# Interface replacements in an antibody Fv against a tautomerase-like protein

The binder covers a largely helical surface, rich in acidic side chains and arginines, on a 4-oxalocrotonate tautomerase-like domain-containing protein from Pseudonocardiaceae. All structures and binding outcomes here are computed, not measured.

Target sequence: MPIFEVHVVADRHPPERLDTLLRELSARYAEVLESPVERVRGFVTAHRAEHVSAGGVTGAEAPYATALVLRGRPAEQRHRLIAAFTDVLVDVLGAARGSVRVRIEQVDPDDWGIAGVPAAAARAAEIAARAGGQP

Starting antibody Fv: VH: EVKLVESGGGLVKPGGSLKLSCAASGFSFYNYYMSWVRQSPEKRLEWVAEVSPKGNKKYYPDTVTGRFTISRDNAKNILYLEMSSLRSEDTAMYYCTRLRYSLENKRFLAYWGQGTLVTVSA VL: DILLTQSPASLSASVGETVTITCRASENIKKYLAWYQQKQGKSPQLLVYNADRLKEGVPSRFSGSGSDTQFSLKINTLQPEDFGTYYCQHYNSLPLTFGGGTKLEIK

Predicted starting complex, target first:
Amino acid sequence: MPIFEVHVVADRHPPERLDTLLRELSARYAEVLESPVERVRGFVTAHRAEHVSAGGVTGAEAPYATALVLRGRPAEQRHRLIAAFTDVLVDVLGAARGSVRVRIEQVDPDDWGIAGVPAAAARAAEIAARAGGQP
Amino acid sequence: EVKLVESGGGLVKPGGSLKLSCAASGFSFYNYYMSWVRQSPEKRLEWVAEVSPKGNKKYYPDTVTGRFTISRDNAKNILYLEMSSLRSEDTAMYYCTRLRYSLENKRFLAYWGQGTLVTVSA
Amino acid sequence: DILLTQSPASLSASVGETVTITCRASENIKKYLAWYQQKQGKSPQLLVYNADRLKEGVPSRFSGSGSDTQFSLKINTLQPEDFGTYYCQHYNSLPLTFGGGTKLEIK
Repeated sequence: MPIFEVHVVADRHPPERLDTLLRELSARYAEVLESPVERVRGFVTAHRAEHVSAGGVTGAEAPYATALVLRGRPAEQRHRLIAAFTDVLVDVLGAARGSVRVRIEQVDPDDWGIAGVPAAAARAAEIAARAGGQP
Repeated sequence: EVKLVESGGGLVKPGGSLKLSCAASGFSFYNYYMSWVRQSPEKRLEWVAEVSPKGNKKYYPDTVTGRFTISRDNAKNILYLEMSSLRSEDTAMYYCTRLRYSLENKRFLAYWGQGTLVTVSA
Repeated sequence: DILLTQSPASLSASVGETVTITCRASENIKKYLAWYQQKQGKSPQLLVYNADRLKEGVPSRFSGSGSDTQFSLKINTLQPEDFGTYYCQHYNSLPLTFGGGTKLEIK
């Protein structure tokens, strides 16, 4: 259910580095959201250099990541996710920290399907357990 | 740029105490496991403490358990190592390290500070 | 505790040669092994993680290989800046332990 996408310039990173990126982003995403890593999906899109611009300059390495989360996550958790993704992009790609952009997008649980069922229904027990918090 | 700067080393007598600090910048400190590693005069490297991002889980090898305490201040971005009952074999360069997550909850020592020297002698 | 045995303990080589350093683990550590380089008077620096993944910025003449209990670091076409001490380290479980180091000197 947690989904992320990362946009990079093609041919700047060997395939094994992009594999590492996806694995580390998935692990950090799962840790910050306190969710099983098995639920995480990640995608890398490698763009031709002439199809990427940053600051009006084509071909600049300026990684951009988006992460979809179900609405209701506290702002502190979403901010931690922004920071963790930024750190991983710097760690794995060697990107300049100031060039990295991360966007969190919240999705209504009624609009997110899991095996053909809205997350509001499929995750109802987890949501109730979190709200109950007590035993 | 990840930057780790240790301080607080010095000369102490056996049985004494010392508190090391590590100022961290260039990353989201509160998101990372942090560790201390020491290097003896014989150039042997030994991991001596690890602390979770929240500071609530702490781990030590048997060589220092009960004598060393790792802690962190996430508001100030500072990692600490409190050392007590110091012995001559604790003489070493002490490095602050930031761990980097690998799959299956494995973590490796990705970034190292420059170190602070602790000398324990009479 | 997992024991890492590095060999050789020291090595002399000329610029341009290819050298290989080995690390043997006392039990199966899968691929959870890192290699560090330490130059005189400096702290260790990460070269390789997960046995064969090169840290960004490390020259491609470095390569790691192996799994389970047998691991190697290879340096092709040795450069003057490559001499120093190399350490392997496992992170399969706590405690984290290091090999004894391999000192690489210019012949």

The prefixes H: and L: mark the binder's heavy and light chains, and unprefixed residues belong to the target. Numbering runs sequentially along each chain.

## Round 1

Phenylalanine goes in place of H:Tyr30, which rests against Arg80, and isoleucine in place of L:Arg53, which salt-bridges Asp19 and hydrogen-bonds to Thr20 and the Glu16 backbone. The prediction: a far worse binder. No reliable binding mode emerges. Isoleucine cannot make arginine's polar contacts, a plausible cause, though either replacement may contribute. The starting design remains the current lead.

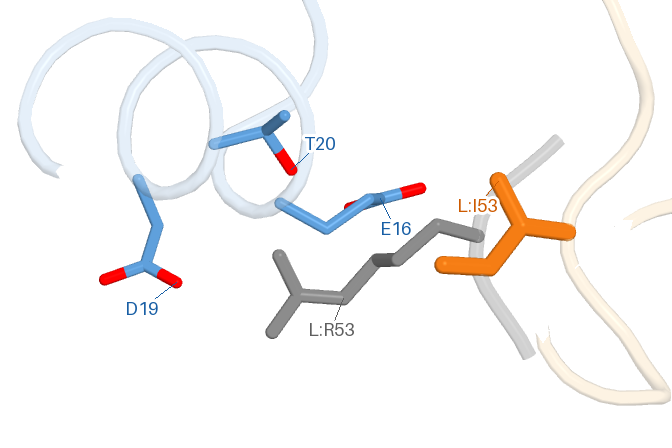
Isoleucine (orange) in place of L:Arg53 (gray), with target residues Glu16, Asp19 and Thr20 (blue). These views use one predicted model apiece and draw its polar contacts as dashes; the description keeps to bonds found in a majority of the models.

## Round 2

Histidine goes in place of L:Tyr49, a framework residue touching Thr20, and aspartate in place of L:Glu56, which pairs with Arg17 and lies against Leu93 and Gly94. Where these replacements are made, predicted affinity falls sharply. The binder's placement is uncertain. Both side chains become smaller and may no longer reach their partners.

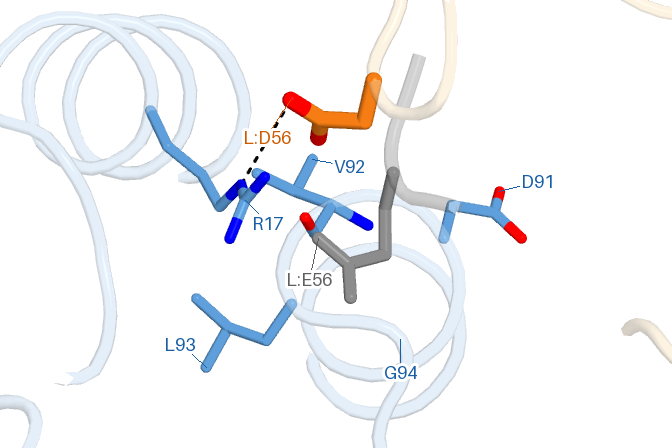
Aspartate in place of L:Glu56, with Arg17, Leu93 and Gly94.

## Round 3

In CDR-H3, proline goes in place of H:Arg100, which salt-bridges Glu24 and touches Asp91, and phenylalanine in place of H:Tyr101, which leans on Arg28. In predicted binding, the variant is severely impaired. Its contacts cannot be assigned, but the lost charge, a constrained backbone or the missing hydroxyl could each matter.

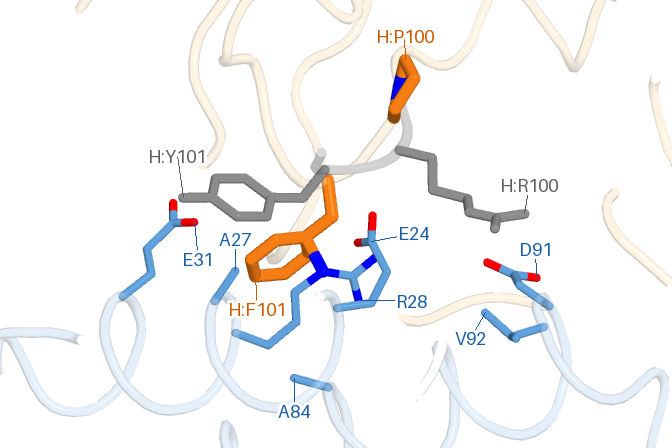
Proline in place of H:Arg100 and phenylalanine in place of H:Tyr101, with Glu24, Arg28 and Asp91.

## Round 4

Asparagine in place of H:Ser52, which has no persistent target contact, accompanies isoleucine in place of L:Arg53, the partner of Asp19. Under these replacements, computed binding is far worse. No dependable complex is obtained. Suspicion falls on the lost arginine, although the asparagine is not tested alone.

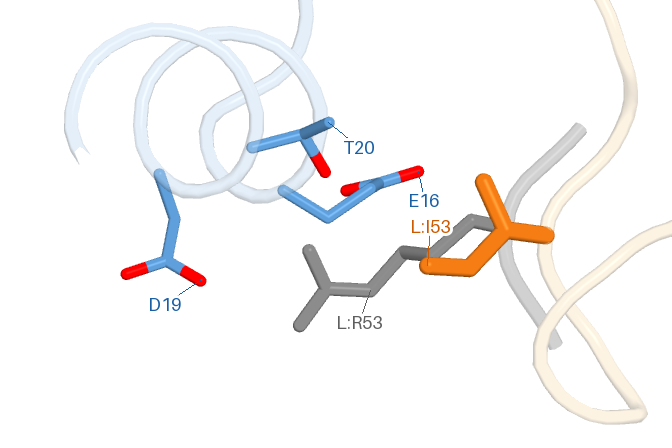
Isoleucine in place of L:Arg53, with Glu16, Asp19 and Thr20.

## Round 5

This round puts asparagine in place of H:Arg100 and phenylalanine in place of L:Arg53, residues that pair with Glu24 and Asp19 respectively. The modelled result: a much weaker binder. Its orientation is unresolved. Removing positive charge opposite these carboxylates probably costs attraction that neither neutral side chain restores.

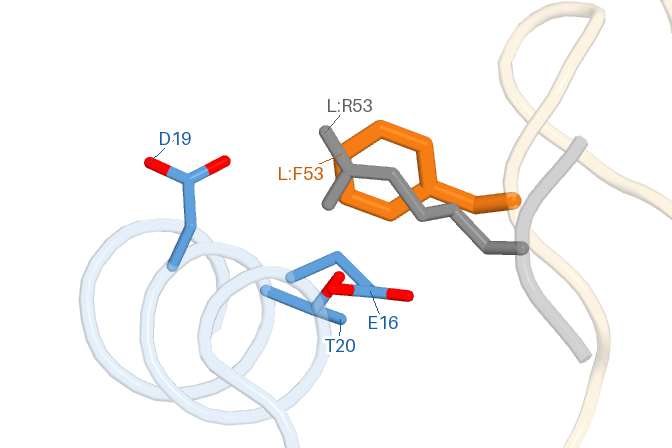
Phenylalanine in place of L:Arg53, with Glu16, Asp19 and Thr20.

## Round 6

Glycine goes in place of H:Leu103, which lies against Arg23, and isoleucine in place of L:Arg53, which engages Glu16, Asp19 and Thr20. Where both are introduced, expected affinity drops steeply. The binder cannot be placed reliably. Glycine may loosen CDR-H3 and give up packing, compounding the loss of arginine.

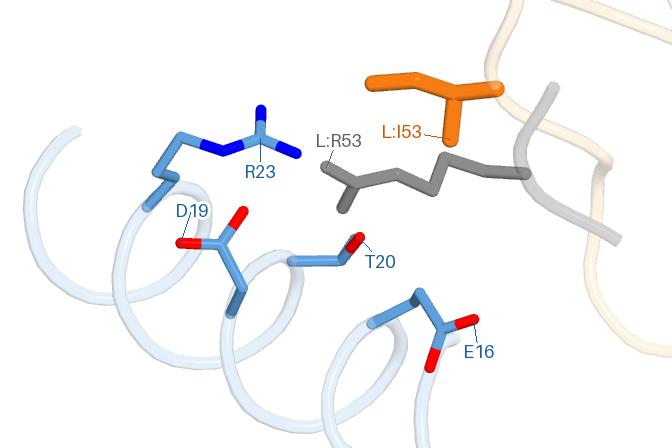
Isoleucine in place of L:Arg53, with Glu16, Asp19, Thr20 and Arg23.

## Round 7

Asparagine in place of the noncontacting H:Ser52 comes with lysine in place of L:Arg53, which bonds to Glu16, Asp19 and Thr20. In modelled binding, this variant is heavily impaired, and its geometry is uncertain. Lysine keeps the charge but lacks arginine's broad hydrogen-bonding group, so charge alone may be insufficient. The asparagine could also be responsible.

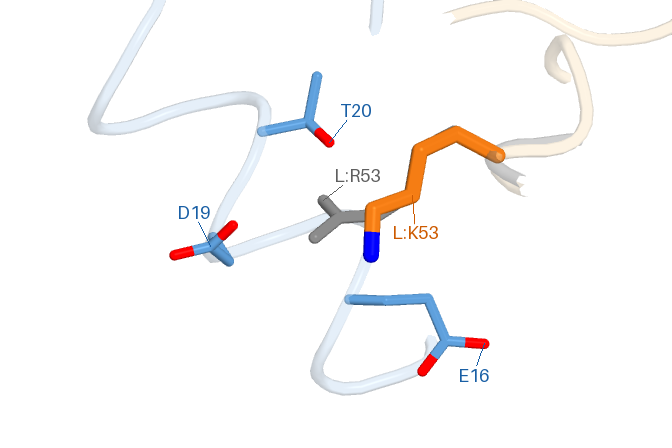
Lysine in place of L:Arg53, overlaid on the earlier design's pose, with Glu16, Asp19 and Thr20.

## Round 8

Asparagine goes in place of H:Phe27, which grazes Asp87 and Arg97, and glutamate in place of H:Asn31, which hydrogen-bonds to Arg80 and, through its backbone, Arg28. Under this pair, predicted binding is much worse. No trustworthy contacts emerge. Losing the ring may destabilize CDR-H1, while glutamate cannot donate asparagine's hydrogen bond to the Arg80 backbone.

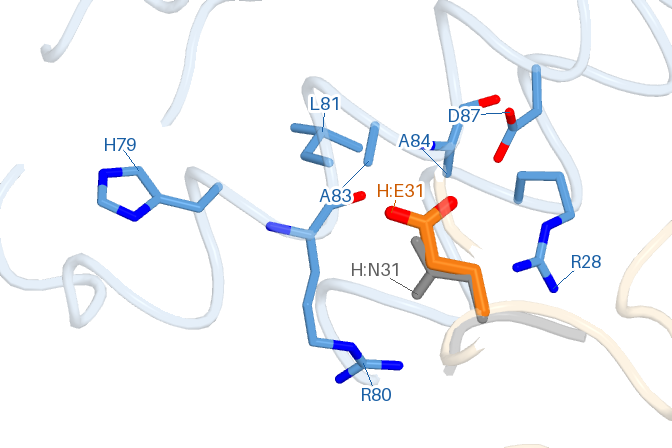
Glutamate in place of H:Asn31, overlaid on the earlier design's pose, with Arg28, Arg80 and Ala84.

## Round 9

Valine goes in place of H:Ser28, which touches Ala83 and hydrogen-bonds to Asp87, and phenylalanine in place of H:Tyr101, which contacts Arg28. The computed outcome: a far poorer binder. The complex is ill defined. Both replacements remove a hydroxyl, suggesting that at least one matters on this polar surface.

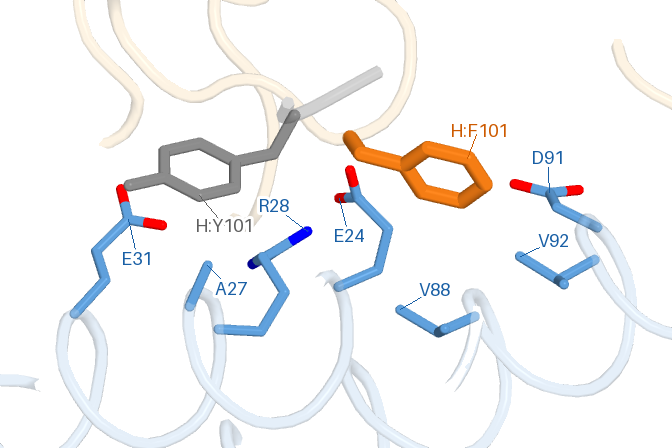
Phenylalanine in place of H:Tyr101, with Ala27, Arg28 and Glu31.

## Round 10

Aspartate goes in place of both H:Ser28, which hydrogen-bonds to Asp87, and H:Tyr32, which rests against it. Where these replacements are made, modelled affinity declines greatly. No convincing arrangement is found. Repulsion between the new carboxylates and Asp87 is a likely reason.

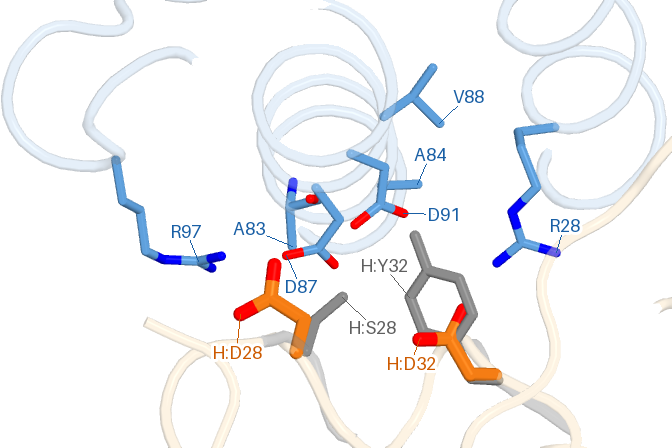
Aspartate in place of H:Ser28 and H:Tyr32, overlaid on the earlier design's pose, with Ala83, Asp87 and Asp91.

## Round 11

Threonine goes in place of H:Ser28, beside Ala83 and Asp87, and isoleucine in place of H:Tyr30, against Arg80. In computed binding, the variant is strongly impaired, with no settled position on the target. Threonine retains a hydroxyl, so the cost may come from branching near the backbone or from losing the aromatic ring.

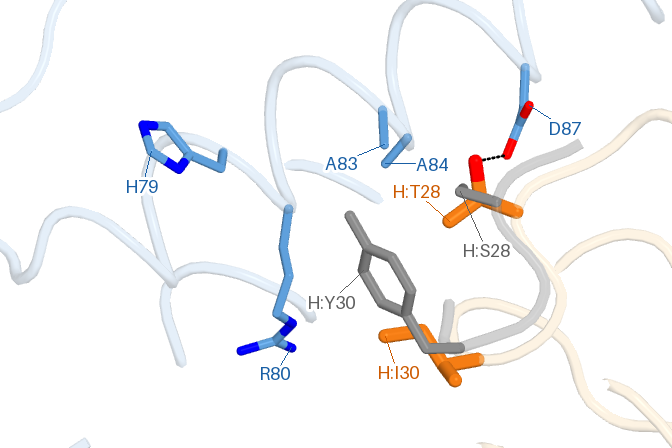
Threonine in place of H:Ser28 and isoleucine in place of H:Tyr30, with Arg80, Ala83 and Asp87.

## Round 12

Alanine goes in place of H:Tyr32, which touches Asp87, and serine in place of H:Leu99, which makes no lasting target contact. Under these replacements, predicted binding is far better, and the variant becomes the current lead. Neither new residue steadily touches the target, so their contacts do not explain the gain. Smaller side chains may let CDR-H1 and CDR-H3 settle more favorably, but neither replacement can be credited alone.

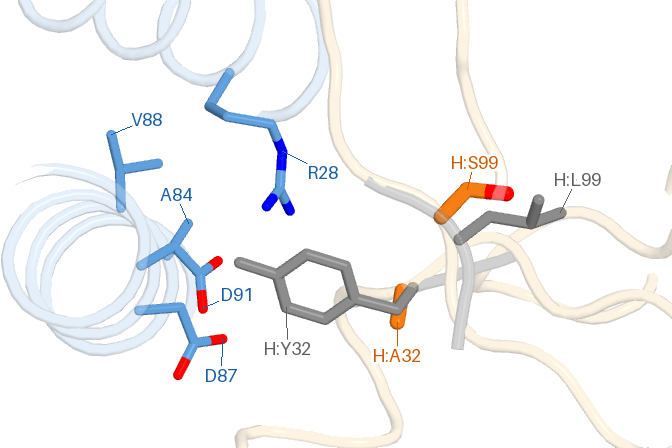
Alanine in place of H:Tyr32 and serine in place of H:Leu99, with Arg28, Asp87 and Asp91.

## Round 13

Tyrosine goes in place of H:Ser28, which hydrogen-bonds to Asp87, and glutamine in place of H:Tyr101, which in the current lead lies against Ala27, Arg28 and Glu31 and hydrogen-bonds to Glu31. The prediction: a far worse binder, so neither is kept.

H:Tyr28 spreads over Ala83, Thr86, Asp87 and Arg97 but hydrogen-bonds to Asp87 only through its backbone. H:Gln101 keeps Ala27 and Arg28 but loses Glu31. Elsewhere, H:Arg100 leaves Asp91, and L:Arg53 leaves Glu16 and nears the like-charged Arg23. New contacts, including light-chain ones with Thr20 and Val92, apparently fail to offset the lost hydrogen bonds.

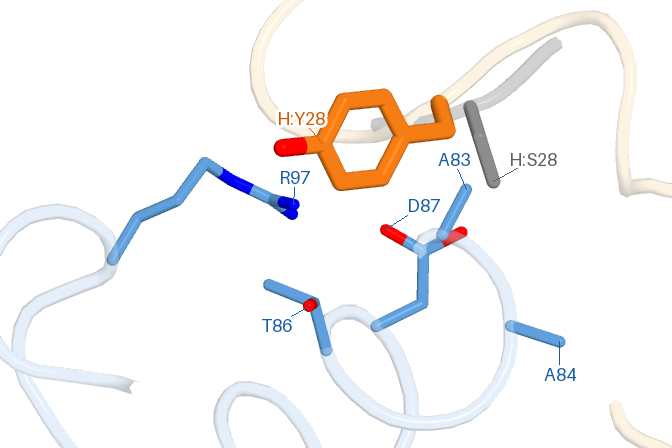
Tyrosine in place of H:Ser28, with Ala83, Thr86, Asp87 and Arg97.

## Round 14

Leucine goes in place of H:Glu104, which brushes Ala27 and Val37, and phenylalanine in place of L:Lys55, which has no consistent target contact. Where these are made, predicted affinity falls, and the current lead stands. H:Leu104 settles against Val37 and H:Tyr30 gains Ala83, while L:Phe55 finds no steady partner. L:Arg53 loses its packing with Glu16 and approaches Arg23, which may outweigh the added nonpolar contact.

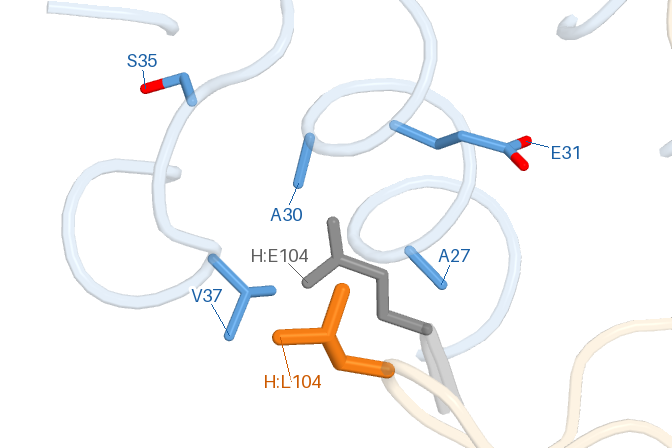
Leucine in place of H:Glu104, with Ala27, Glu31 and Val37.

## Round 15

Proline goes in place of H:Ser102, which skims Arg23, and lysine in place of H:Arg107, which lacks a stable target contact. Under this pair, computed binding is better, and both are carried forward. H:Pro102 lightly touches Arg23, Glu24 and Ala27, while H:Lys107 remains unengaged. Arg28 now hydrogen-bonds to the backbone of H:Tyr101 instead of that of H:Asn31. Proline may hold CDR-H3 in a suitable shape, although its effect cannot be separated from lysine's.

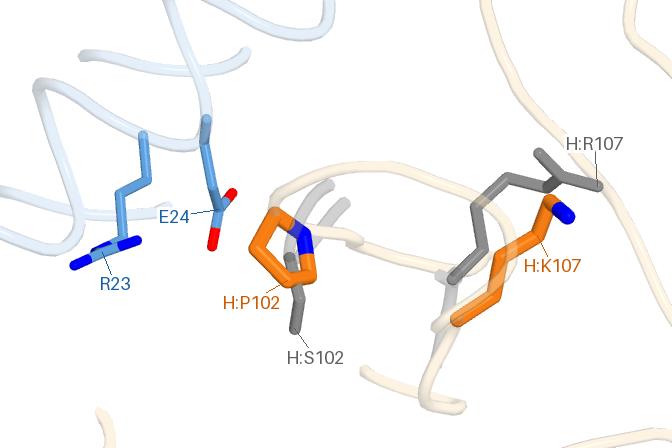
Proline in place of H:Ser102 and lysine in place of H:Arg107, with Arg23 and Glu24.

## The resulting design

The best design comes from round 15 and carries H:Ala32, H:Ser99, H:Pro102 and H:Lys107. It is predicted to bind far better than the start, with a confidently modelled interface.

Final sequence: VH: EVKLVESGGGLVKPGGSLKLSCAASGFSFYNAYMSWVRQSPEKRLEWVAEVSPKGNKKYYPDTVTGRFTISRDNAKNILYLEMSSLRSEDTAMYYCTRSRYPLENKKFLAYWGQGTLVTVSA VL: DILLTQSPASLSASVGETVTITCRASENIKKYLAWYQQKQGKSPQLLVYNADRLKEGVPSRFSGSGSDTQFSLKINTLQPEDFGTYYCQHYNSLPLTFGGGTKLEIK

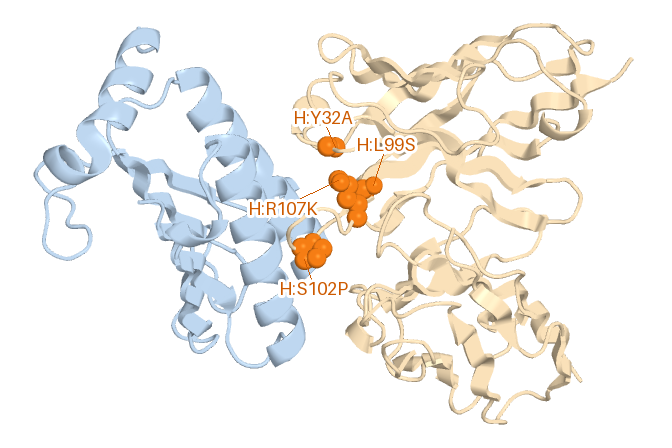
The whole final complex, with the target pale blue, the binder pale orange and side chains that differ from the start as orange spheres.

## What this target wants from a binder

The predictions favor complementary charges: arginines at H:98, H:100 and L:53 opposite Asp91, Glu24 and Asp19, lysine at H:54 opposite Glu34, and glutamate at L:56 opposite Arg17. Compact polar residues, H:Ser28 and H:Asn31, hydrogen-bond to Asp87 and Arg80. Tyrosines supply packing at H:30 against Arg80 and L:49 against Thr20, and both packing and hydrogen bonds at H:101 with Arg28 and Glu31 and at H:111 with Asp91.

The predicted gains come from retaining these residues while changing their neighbors: small side chains at H:32 and H:99, and proline at H:102 together with lysine at H:107. The predictions disfavor variants that replace L:Arg53 or H:Arg100, alter H:Ser28 or H:Tyr101, or put acids beside Asp87, and even conservative exchanges or extra nonpolar contact offer no assurance. Because every round pairs its replacements, these single-position preferences remain inferences.